The binder covers a mostly exposed β-strand of the target, a neighboring loop, and one end of a nearby helix. The target is a D-aminoacyl-tRNA deacylase from Phycisphaerae, possibly one domain of it; enzymes of this family remove D-amino acids wrongly attached to tRNA. All structures and binding outcomes here are computed predictions, not laboratory results.

Target sequence: MRAVIQRVEYAKLHLVDEQGQRALHTQIGIGLVVLLGIAADDAETDAKWIAGKIAHMRIFEDENQKMNLGALDHDPQGQVLVVPNFTVAGQAHKGRRPDFTGAMKPPEAEQLFERVCELIAGEGLEVQRGVFGGDMRVELVNDGPVTIVIESP

Starting binder, a minibinder of 78 residues: GFIVIYQSGEAGVMVIVQGNTLNLFTSDKALTEDVDLKEENLEKRIEEMVEKNLDDEKEKKAAIRILKEGLEIIRARS

Computed backbone of the complex, before any changes:
């Protein structure tokens, strides 16, 4: 399981309908945007690993501008927006073309996505989420910038 | 910096807008377009880039729509 994690000042997620009309679905303030890619062989252990890293990694700056704080320790507490993303599960290990055929299929992928969100929330963070399989517009302001890529063993 | 991520789960297309750059991702392509707002016929060039590089009609239609929306974000912020 792979995540691209972006530290943000804010993020807004709109759902986009078939007519191209946008409706605000959810938003966060200071926190993390997580683009979550789920691979075909991912399981509960991968979800636990990813959720634990998101909840506890020291990615927020303290009073001395050092990255010593996790989302739980920051004031205001860091919020989390989890966005399902097929591209983050992509591989480029054969030739120069990305290969996304290793992505987990629905409904299992949706269930595991929801499980990651539940696990992060279980750590005590406020979790907002996108809609699996939906058309989405995510607006954000990168804080830093700080971008981290993590992949479960 | 200000970033917008357009994602079509059904069409399997993503566009990331950062600065004056449009980054297009599909099932098997990753394309970058640096936008010069002084360029004539920029929308037509973007459409031609998509038609030349993509094969799937659903991907092409979604990519063109989303890239044009991304271009408007760049215009509004310039």
């Amino acid at each position: 399981m792979r995540a691209v994690i972006q530290r943000v000042e804010y993020a807004k997620l709109h759902l986009v309908d078939e007519q191209g009309q946008r409706a605000l679905h959810t938003q966060i303030g200071i926190g993390l945007v997580v683009l979550l890619g789920i691979a075909a062989d991912d399981a509960e252990t991968d979800a636990k690993w990813i959720a634990g890293k998101i909840a506890h990694m020291r990615i927020f700056e303290d009073e001395n501008q050092k990255m010593n704080l996790g989302a739980l320790d920051h004031d205001p507490q860091g919020q989390v927006l989890v966005v399902p993303n097929f591209t983050v599960a992509g591989q480029a290990h054969k030739g120069r073309r990305p290969d996304f055929t290793g992505a987990m299929k629905p409904p299992e992928a949706e269930q595991l996505f929801e499980r990651v969100c539940e696990l992060i929330a279980g750590e005590g963070l406020e979790v907002q989420r996108g809609v699996f399989g939906g058309d989405m517009r995510v607006e954000l302001v990168n804080d830093g910038p700080v971008t981290i890529v993590i992949e479960s063993p | 910096g200000f970033i917008v991520i357009y994602q079509s789960g059904e069409a399997g297309v993503m566009v990331i807008v950062q600065g004056n750059t449009l980054n297009l991702f599909t099932s098997d392509k990753a394309l970058t377009e640096d936008v010069d707002l002084k360029e004539e016929n920029l929308e037509k060039r973007i459409e031609e880039m998509v038609e030349k590089n993509l094969d799937d009609e659903k991907e092409k239609k979604a990519a063109i729509r989303i890239l044009k929306e991304g271009l408007e974000i760049i215009r509004a912020r310039s």

The target strand runs from D135 to N142. In the starting model, the binder's first strand lies along it, with backbone hydrogen bonds from G1, I3, I5 and Q7 to the target's N142, L140, V138 and M136. G9 continues the pairing at the target's G134. Binder side chains M14 and F25 rest against T87, on the target's helix. Each mutant below is compared with the best design so far.

Do F2A and M14Y together make the binder–target association less stable?

Prediction: Yes, association becomes less stable, so neither change is kept. F2, on the first strand, packs against the target's E139, and M14, on the second, against its T87. The mutant has no reliable modelled pose, so its new contacts cannot be read. F2A removes a large aromatic side chain, which may cost contact, but the two changes came together and their effects cannot be separated.

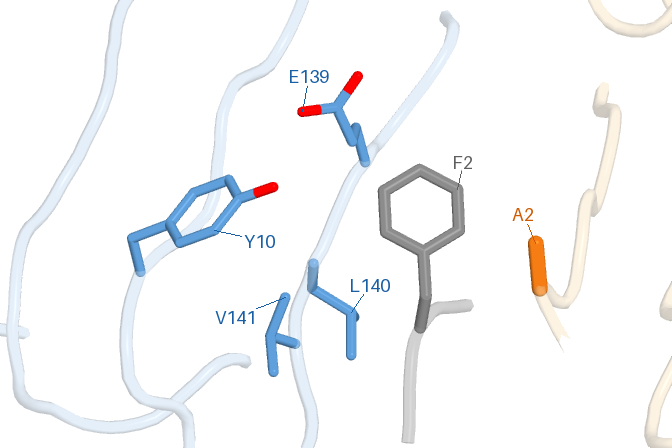
Close-up of F2A laid onto the earlier design's pose, with the old side chain gray, the new one orange, and the target's Y10, E139, L140 and V141 blue. Here and below, any dashes link polar atoms that lie close in one sampled model; the text goes by what most predictions agree on, which may be fewer bonds.

Is the V4Y mutant worth synthesizing if the goal is tighter binding?

Prediction: No, it probably binds worse, and V4 stays. This first-strand valine packs on the target's R137 and E139. With tyrosine, the model no longer settles on a trustworthy pose. A likely reason is size: tyrosine is much bulkier than valine.

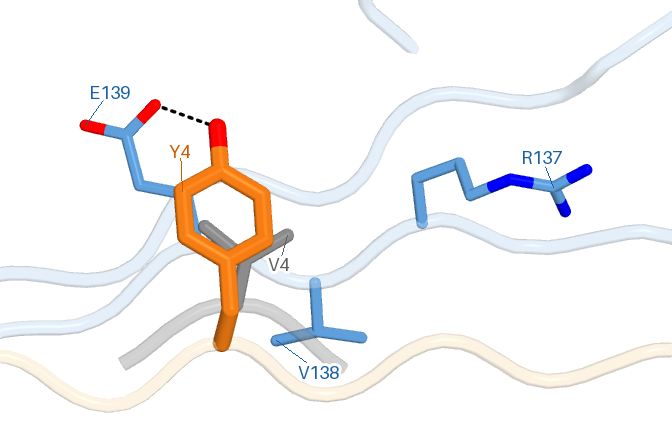
Close-up of V4Y with the target's R137, V138 and E139.

Rate S27E plus D28E as positive, negative, or null for affinity.

Prediction: Positive, most likely; the best design so far now carries both changes. These loop residues only graze the target beforehand, S27 at P98 and F100, D28 at R97, P98 and F100. Afterward E27 lightly touches A103 and E28 has no lasting contact. Elsewhere, binder Y6 gains a hydrogen bond to the target's R22, and Q7 packs on M136 instead of N85. The extra negative charge may suit a region containing the target's K94 and R97, though the direct contacts do not show this.

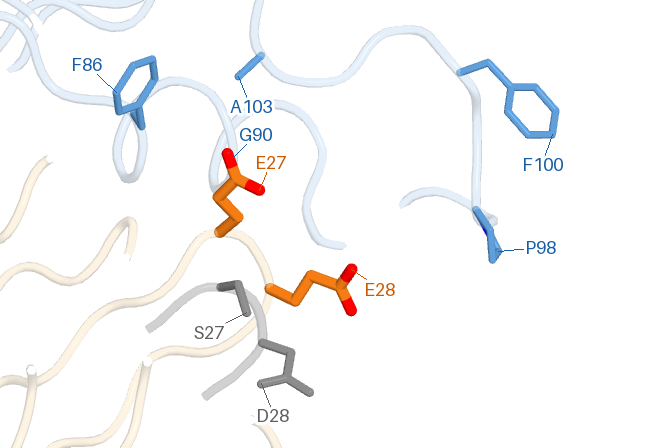
Close-up of S27E and D28E with the target's F86, G90, P98, F100 and A103.

Verdict on G9A?

Prediction: Detrimental, by a large margin, so glycine returns. G9 sits in the loop after the first strand, where its backbone hydrogen-bonds with the target's G134 and D135. The mutant's pose is too uncertain to show what replaces those bonds. Even alanine's small methyl group may be too much here.

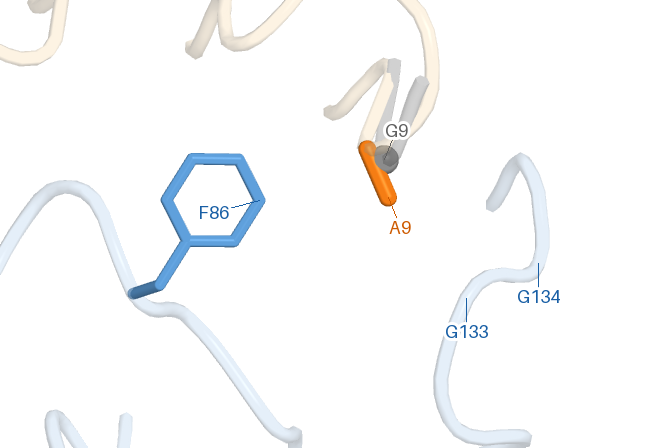
Close-up of G9A with the target's F86, G133 and G134.

Does I3R make the binder–target association less stable?

Prediction: Yes, association becomes much less stable, and the change is dropped. I3 lies in the first strand, pairing with the target's L140 through its backbone and packing on the same residue through its side chain. No dependable pose emerges for the arginine version. Putting a charged side chain where a nonpolar one met leucine is the probable problem.

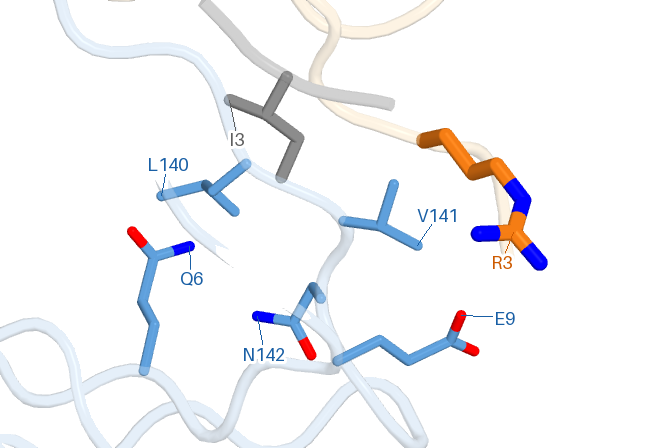
Close-up of I3R laid onto the earlier design's pose, with the target's Q6, E9, L140, V141 and N142.

Is the mutant with E27K and E69Q worth synthesizing if the goal is tighter binding?

Prediction: No, it probably binds far worse, and both glutamates stay. E27 only brushes the target's A103, whereas E69, on the binder's second helix, forms salt bridges with R22 and R137. Glutamine is uncharged and cannot form those salt bridges, a plausible source of loss. Still, E27K reverses a charge at the same time, and the pose is unreliable, so the blame cannot be divided.

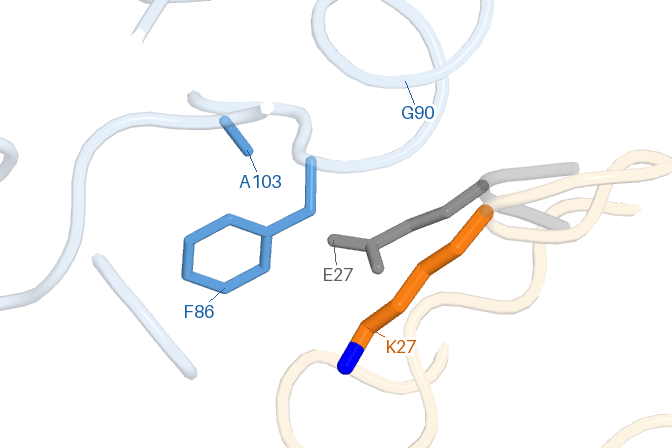
Close-up of E27K laid onto the earlier design's pose, with the target's F86, G90 and A103.

Rate V4E as positive, negative, or null for affinity.

Prediction: Negative, most likely, so valine remains. V4 now makes only light contact with the target's V138 and E139. The new glutamate gains a salt bridge with R22, but it also packs against E139, which carries the same charge. Q7 loses its packing on M136, and S8 its hydrogen bond to D135. The repulsion from E139 may outweigh the attraction to R22.

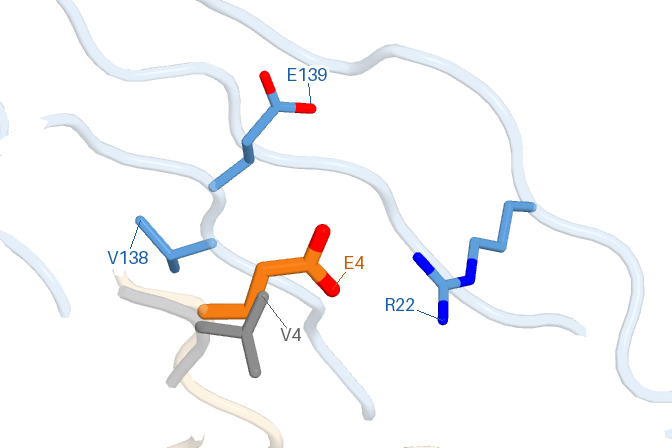
Close-up of V4E with the target's R22, V138 and E139.

Verdict on Y6L?

Prediction: Beneficial, by a large margin, and L6 joins the best design so far. Y6, on the first strand, hydrogen-bonds to the target's R22 and packs on R22 and R137. Leucine gives up the hydrogen bond and keeps only the packing on R137. Meanwhile the backbones of G12, T26 and E28 gain hydrogen bonds to T87, Q91 and K94, while S8 loses one to D135. Perhaps the smaller, nonpolar side chain lets the binder settle better against the helix.

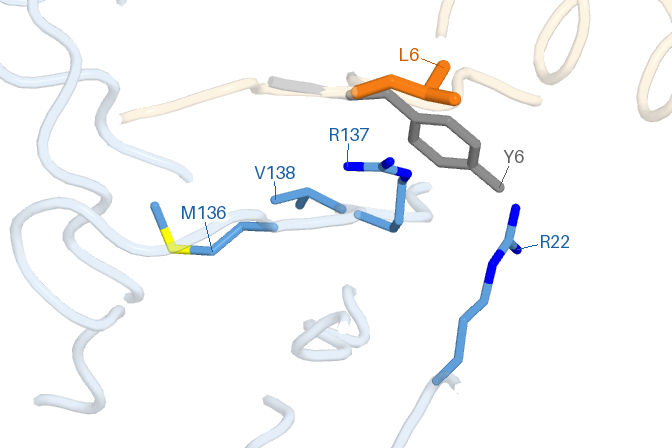
Close-up of Y6L with the target's R22, M136, R137 and V138.

Does I66L make the binder–target association less stable?

Prediction: No, association becomes more stable, and L66 is carried forward. This residue of the second helix lightly touches the target's R137 both before and after. The only other listed difference is a loss, the backbone hydrogen bond from G9 to D135. The contacts therefore do not explain the gain.

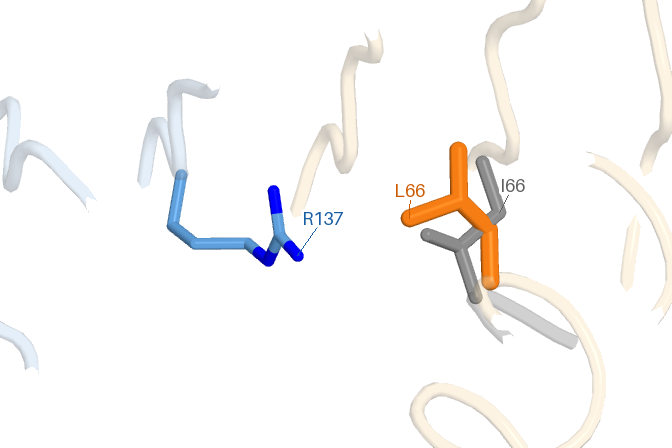
Close-up of I66L with the target's R137.

Is the mutant with S8T and E28P worth synthesizing if the goal is tighter binding?

Prediction: No, it probably binds far worse, and neither change is kept. S8, at the end of the first strand, grazes the target's G134 and D135; threonine touches those and F86 just as lightly. In the loop, E28's slight contact with Q91 disappears with proline. Q7 also shifts its packing from N85 to M136. Proline removes a negative charge and is rigid, which may hurt, but the pair does not reveal which change matters.

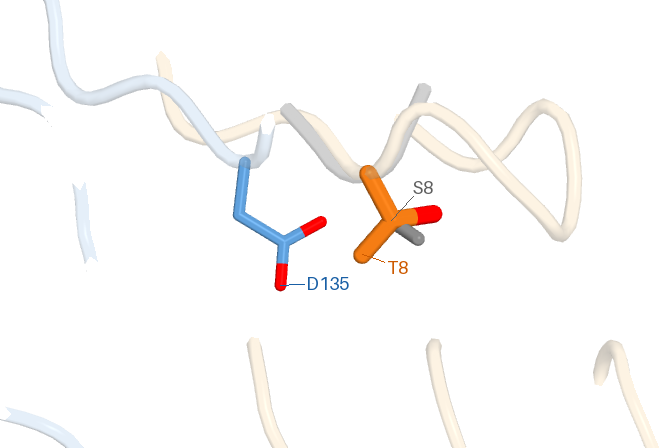
Close-up of S8T with the target's D135.

Rate V4D plus G9A as positive, negative, or null for affinity.

Prediction: Negative, most likely, so V4 and G9 both stay. Aspartate at position 4 places a negative charge near the target's E139. A9 packs on F86 and G133 but loses the backbone pairing with G134. The first strand shifts: F2 trades E139 for V141, I3 packs on N142, and G1 gains a backbone hydrogen bond to N142. Packing of Q7 on N85 and of E69 on R137 is lost. Like charges and a lost backbone pairing are both reasonable suspects, and this mutant cannot separate them.

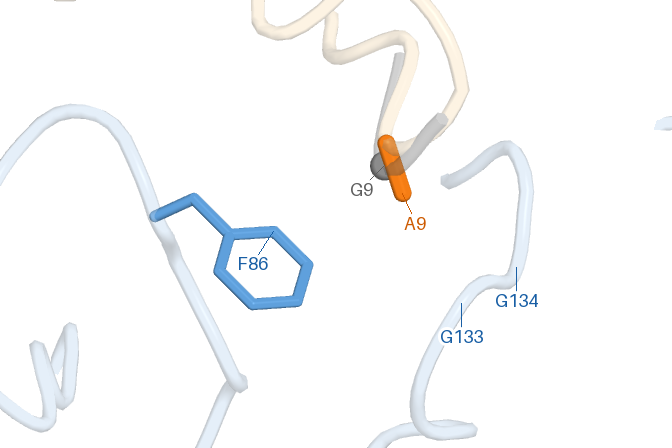
Close-up of G9A with the target's F86, G133 and G134.

Verdict on F25Y?

Prediction: Neutral, so the best design so far keeps F25. On the third strand, phenylalanine and tyrosine alike touch the target's T87 only lightly. The two side chains share an aromatic ring, and the added hydroxyl finds no listed partner.

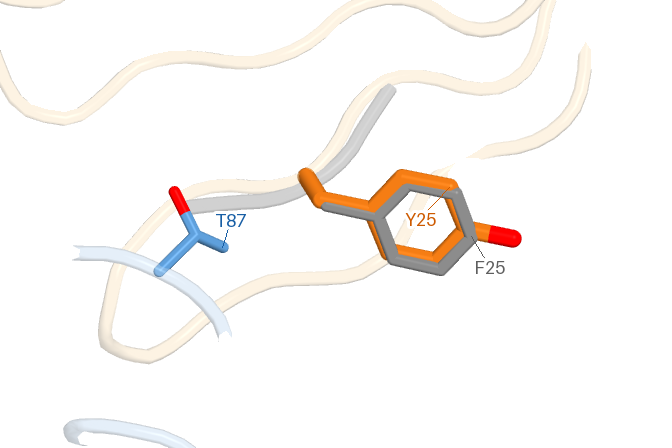
Close-up of F25Y with the target's T87.

Does G12Y make the binder–target association less stable?

Prediction: Yes, association becomes less stable, and glycine is retained. G12, on the second strand, offers a backbone hydrogen bond to the target's T87. Tyrosine loses it and packs on F86 instead. V4 gains packing on E139 and M14 on T87, while E69 loses its packing on R137. The large side chain probably disturbs a close approach that glycine allows.

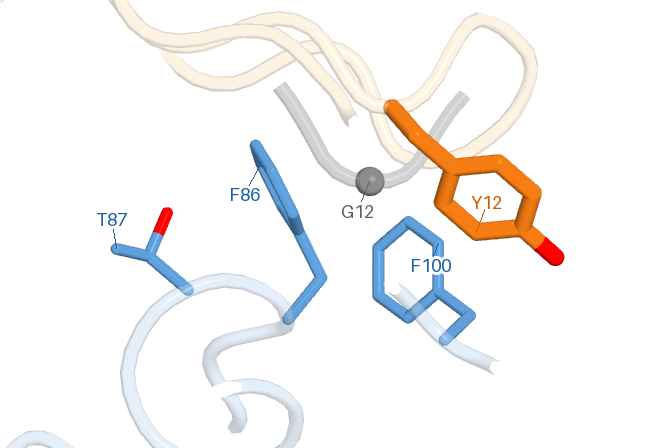
Close-up of G12Y with the target's F86, T87 and F100.

Is the mutant with E27W and E69R worth synthesizing if the goal is tighter binding?

Prediction: No, it probably binds far worse, and both glutamates remain. E27's side chain now hydrogen-bonds to the backbone of the target's A103, and E69 holds salt bridges with R22 and R137. Arginine at 69 would face those two arginines with the same charge, a likely penalty. The pose is not dependable, however, and the tryptophan may contribute too.

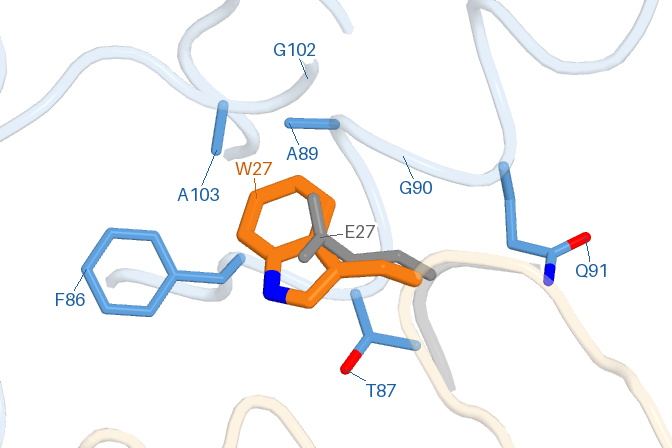
Close-up of E27W laid onto the earlier design's pose, with the target's F86, T87, A89, G90, Q91, G102 and A103.

Rate L6I as positive, negative, or null for affinity.

Prediction: Negative, most likely, so L6 stays. Both side chains pack on the target's R137. I5 gains packing on V138, but R65, on the second helix, loses its salt bridge with D135. Isoleucine is as nonpolar as leucine, so its different shape may be what matters.

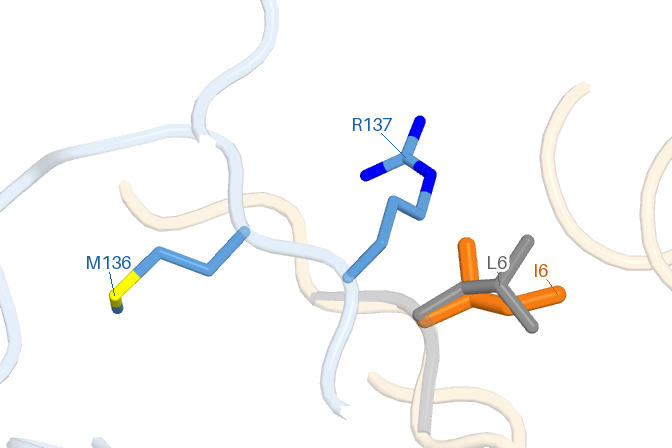
Close-up of L6I with the target's M136 and R137.

Verdict on Q7L?

Prediction: Beneficial, and L7 enters the best design so far. Q7's side chain hydrogen-bonds to N85 and to the backbone of P84, and packs on N85. Leucine gives all that up and packs on M136, while the backbone hydrogen bonds to M136 and R137 persist. Nonpolar contact with methionine may repay the lost polar contacts.

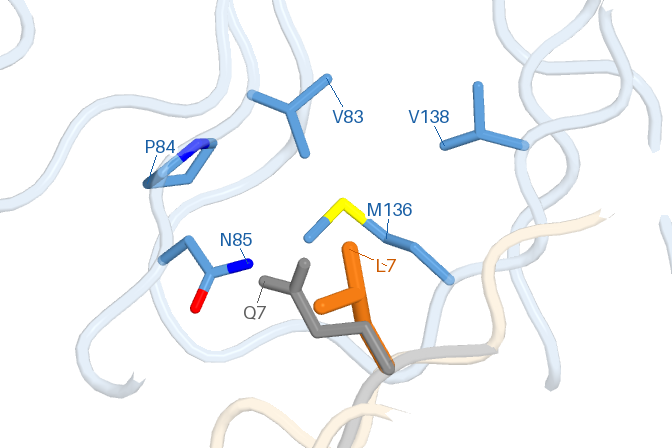
Close-up of Q7L with the target's V83, P84, N85, M136 and V138.

Does A30Y make the binder–target association less stable?

Prediction: No, stability is about the same, so A30 is kept. This fourth-strand alanine only skims the target's Q91 and K94, and the tyrosine makes no lasting contact. With so little touching before or after, a small effect is unsurprising.

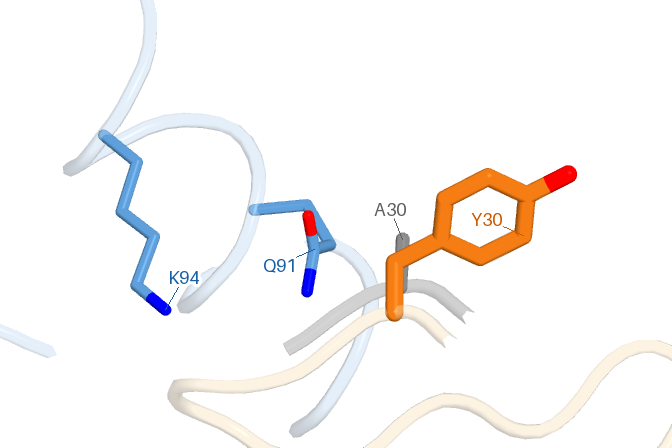
Close-up of A30Y with the target's Q91 and K94.

Is the I3N mutant worth synthesizing if the goal is tighter binding?

Prediction: No, it probably binds far worse, and I3 stays. Isoleucine's backbone pairing with the target's L140 and its packing there give way to light touches on Y10, L140 and V141. The pose shifts: F2 takes over the pairing with N142 and V4 the pairing with L140, while F2 loses E139 and I5 loses L35. A polar side chain is probably a poor match for this nonpolar contact.

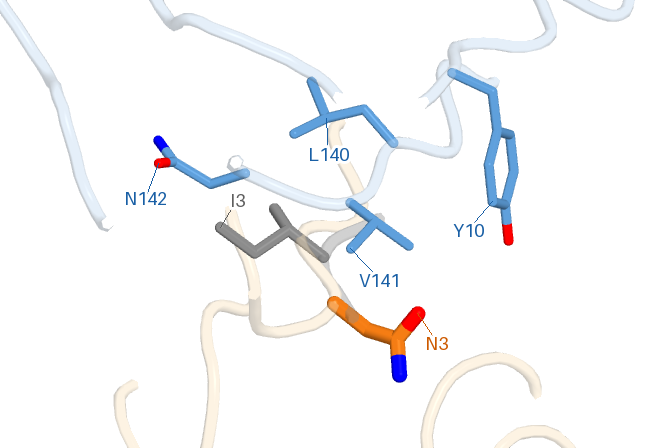
Close-up of I3N with the target's Y10, L140, V141 and N142.

The overall best is therefore the design carrying Y6L, Q7L, S27E, D28E and I66L, predicted to bind far better than the start.

Final binder: GFIVILLSGEAGVMVIVQGNTLNLFTEEKALTEDVDLKEENLEKRIEEMVEKNLDDEKEKKAAIRLLKEGLEIIRARS

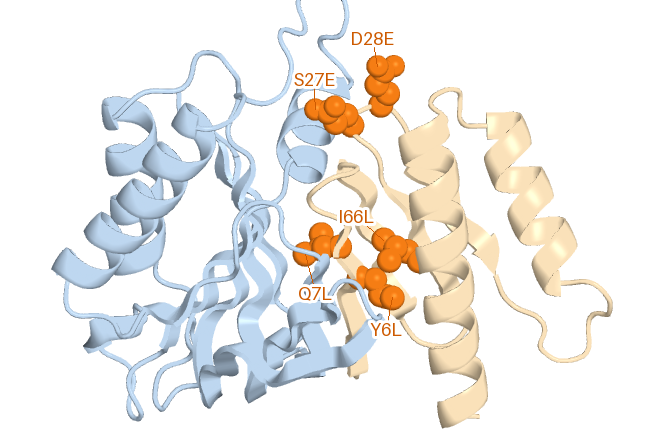
The whole final complex, with the target pale blue, the binder pale orange, and side chains that differ from the start shown as orange spheres.

What does this target want from a binder? The predictions favor a first strand that pairs with the target's D135–N142 strand and presents mostly nonpolar side chains. Position 3 should stay nonpolar against L140, since arginine and asparagine both fare far worse. Position 4 favors valine: tyrosine and glutamate each do worse, and so does aspartate, though only alongside G9A. Leucine is preferred at 6, over both tyrosine and isoleucine, and at 7, where it meets M136.

Glycine is favored at 9 and 12, where backbone contacts meet G134 and T87; avoid adding side chains there. On the second helix, E69 suits the target's R22 and R137, so keep its negative charge, although both replacements came with changes at 27. Glutamates at 27 and 28 help as a pair, and in the final model E28 forms a salt bridge with R97; their separate shares are unknown. Leucine at 66 helps for reasons the contacts do not show. Positions 25 and 30 tolerate the one change tried at each, so they offer less to gain.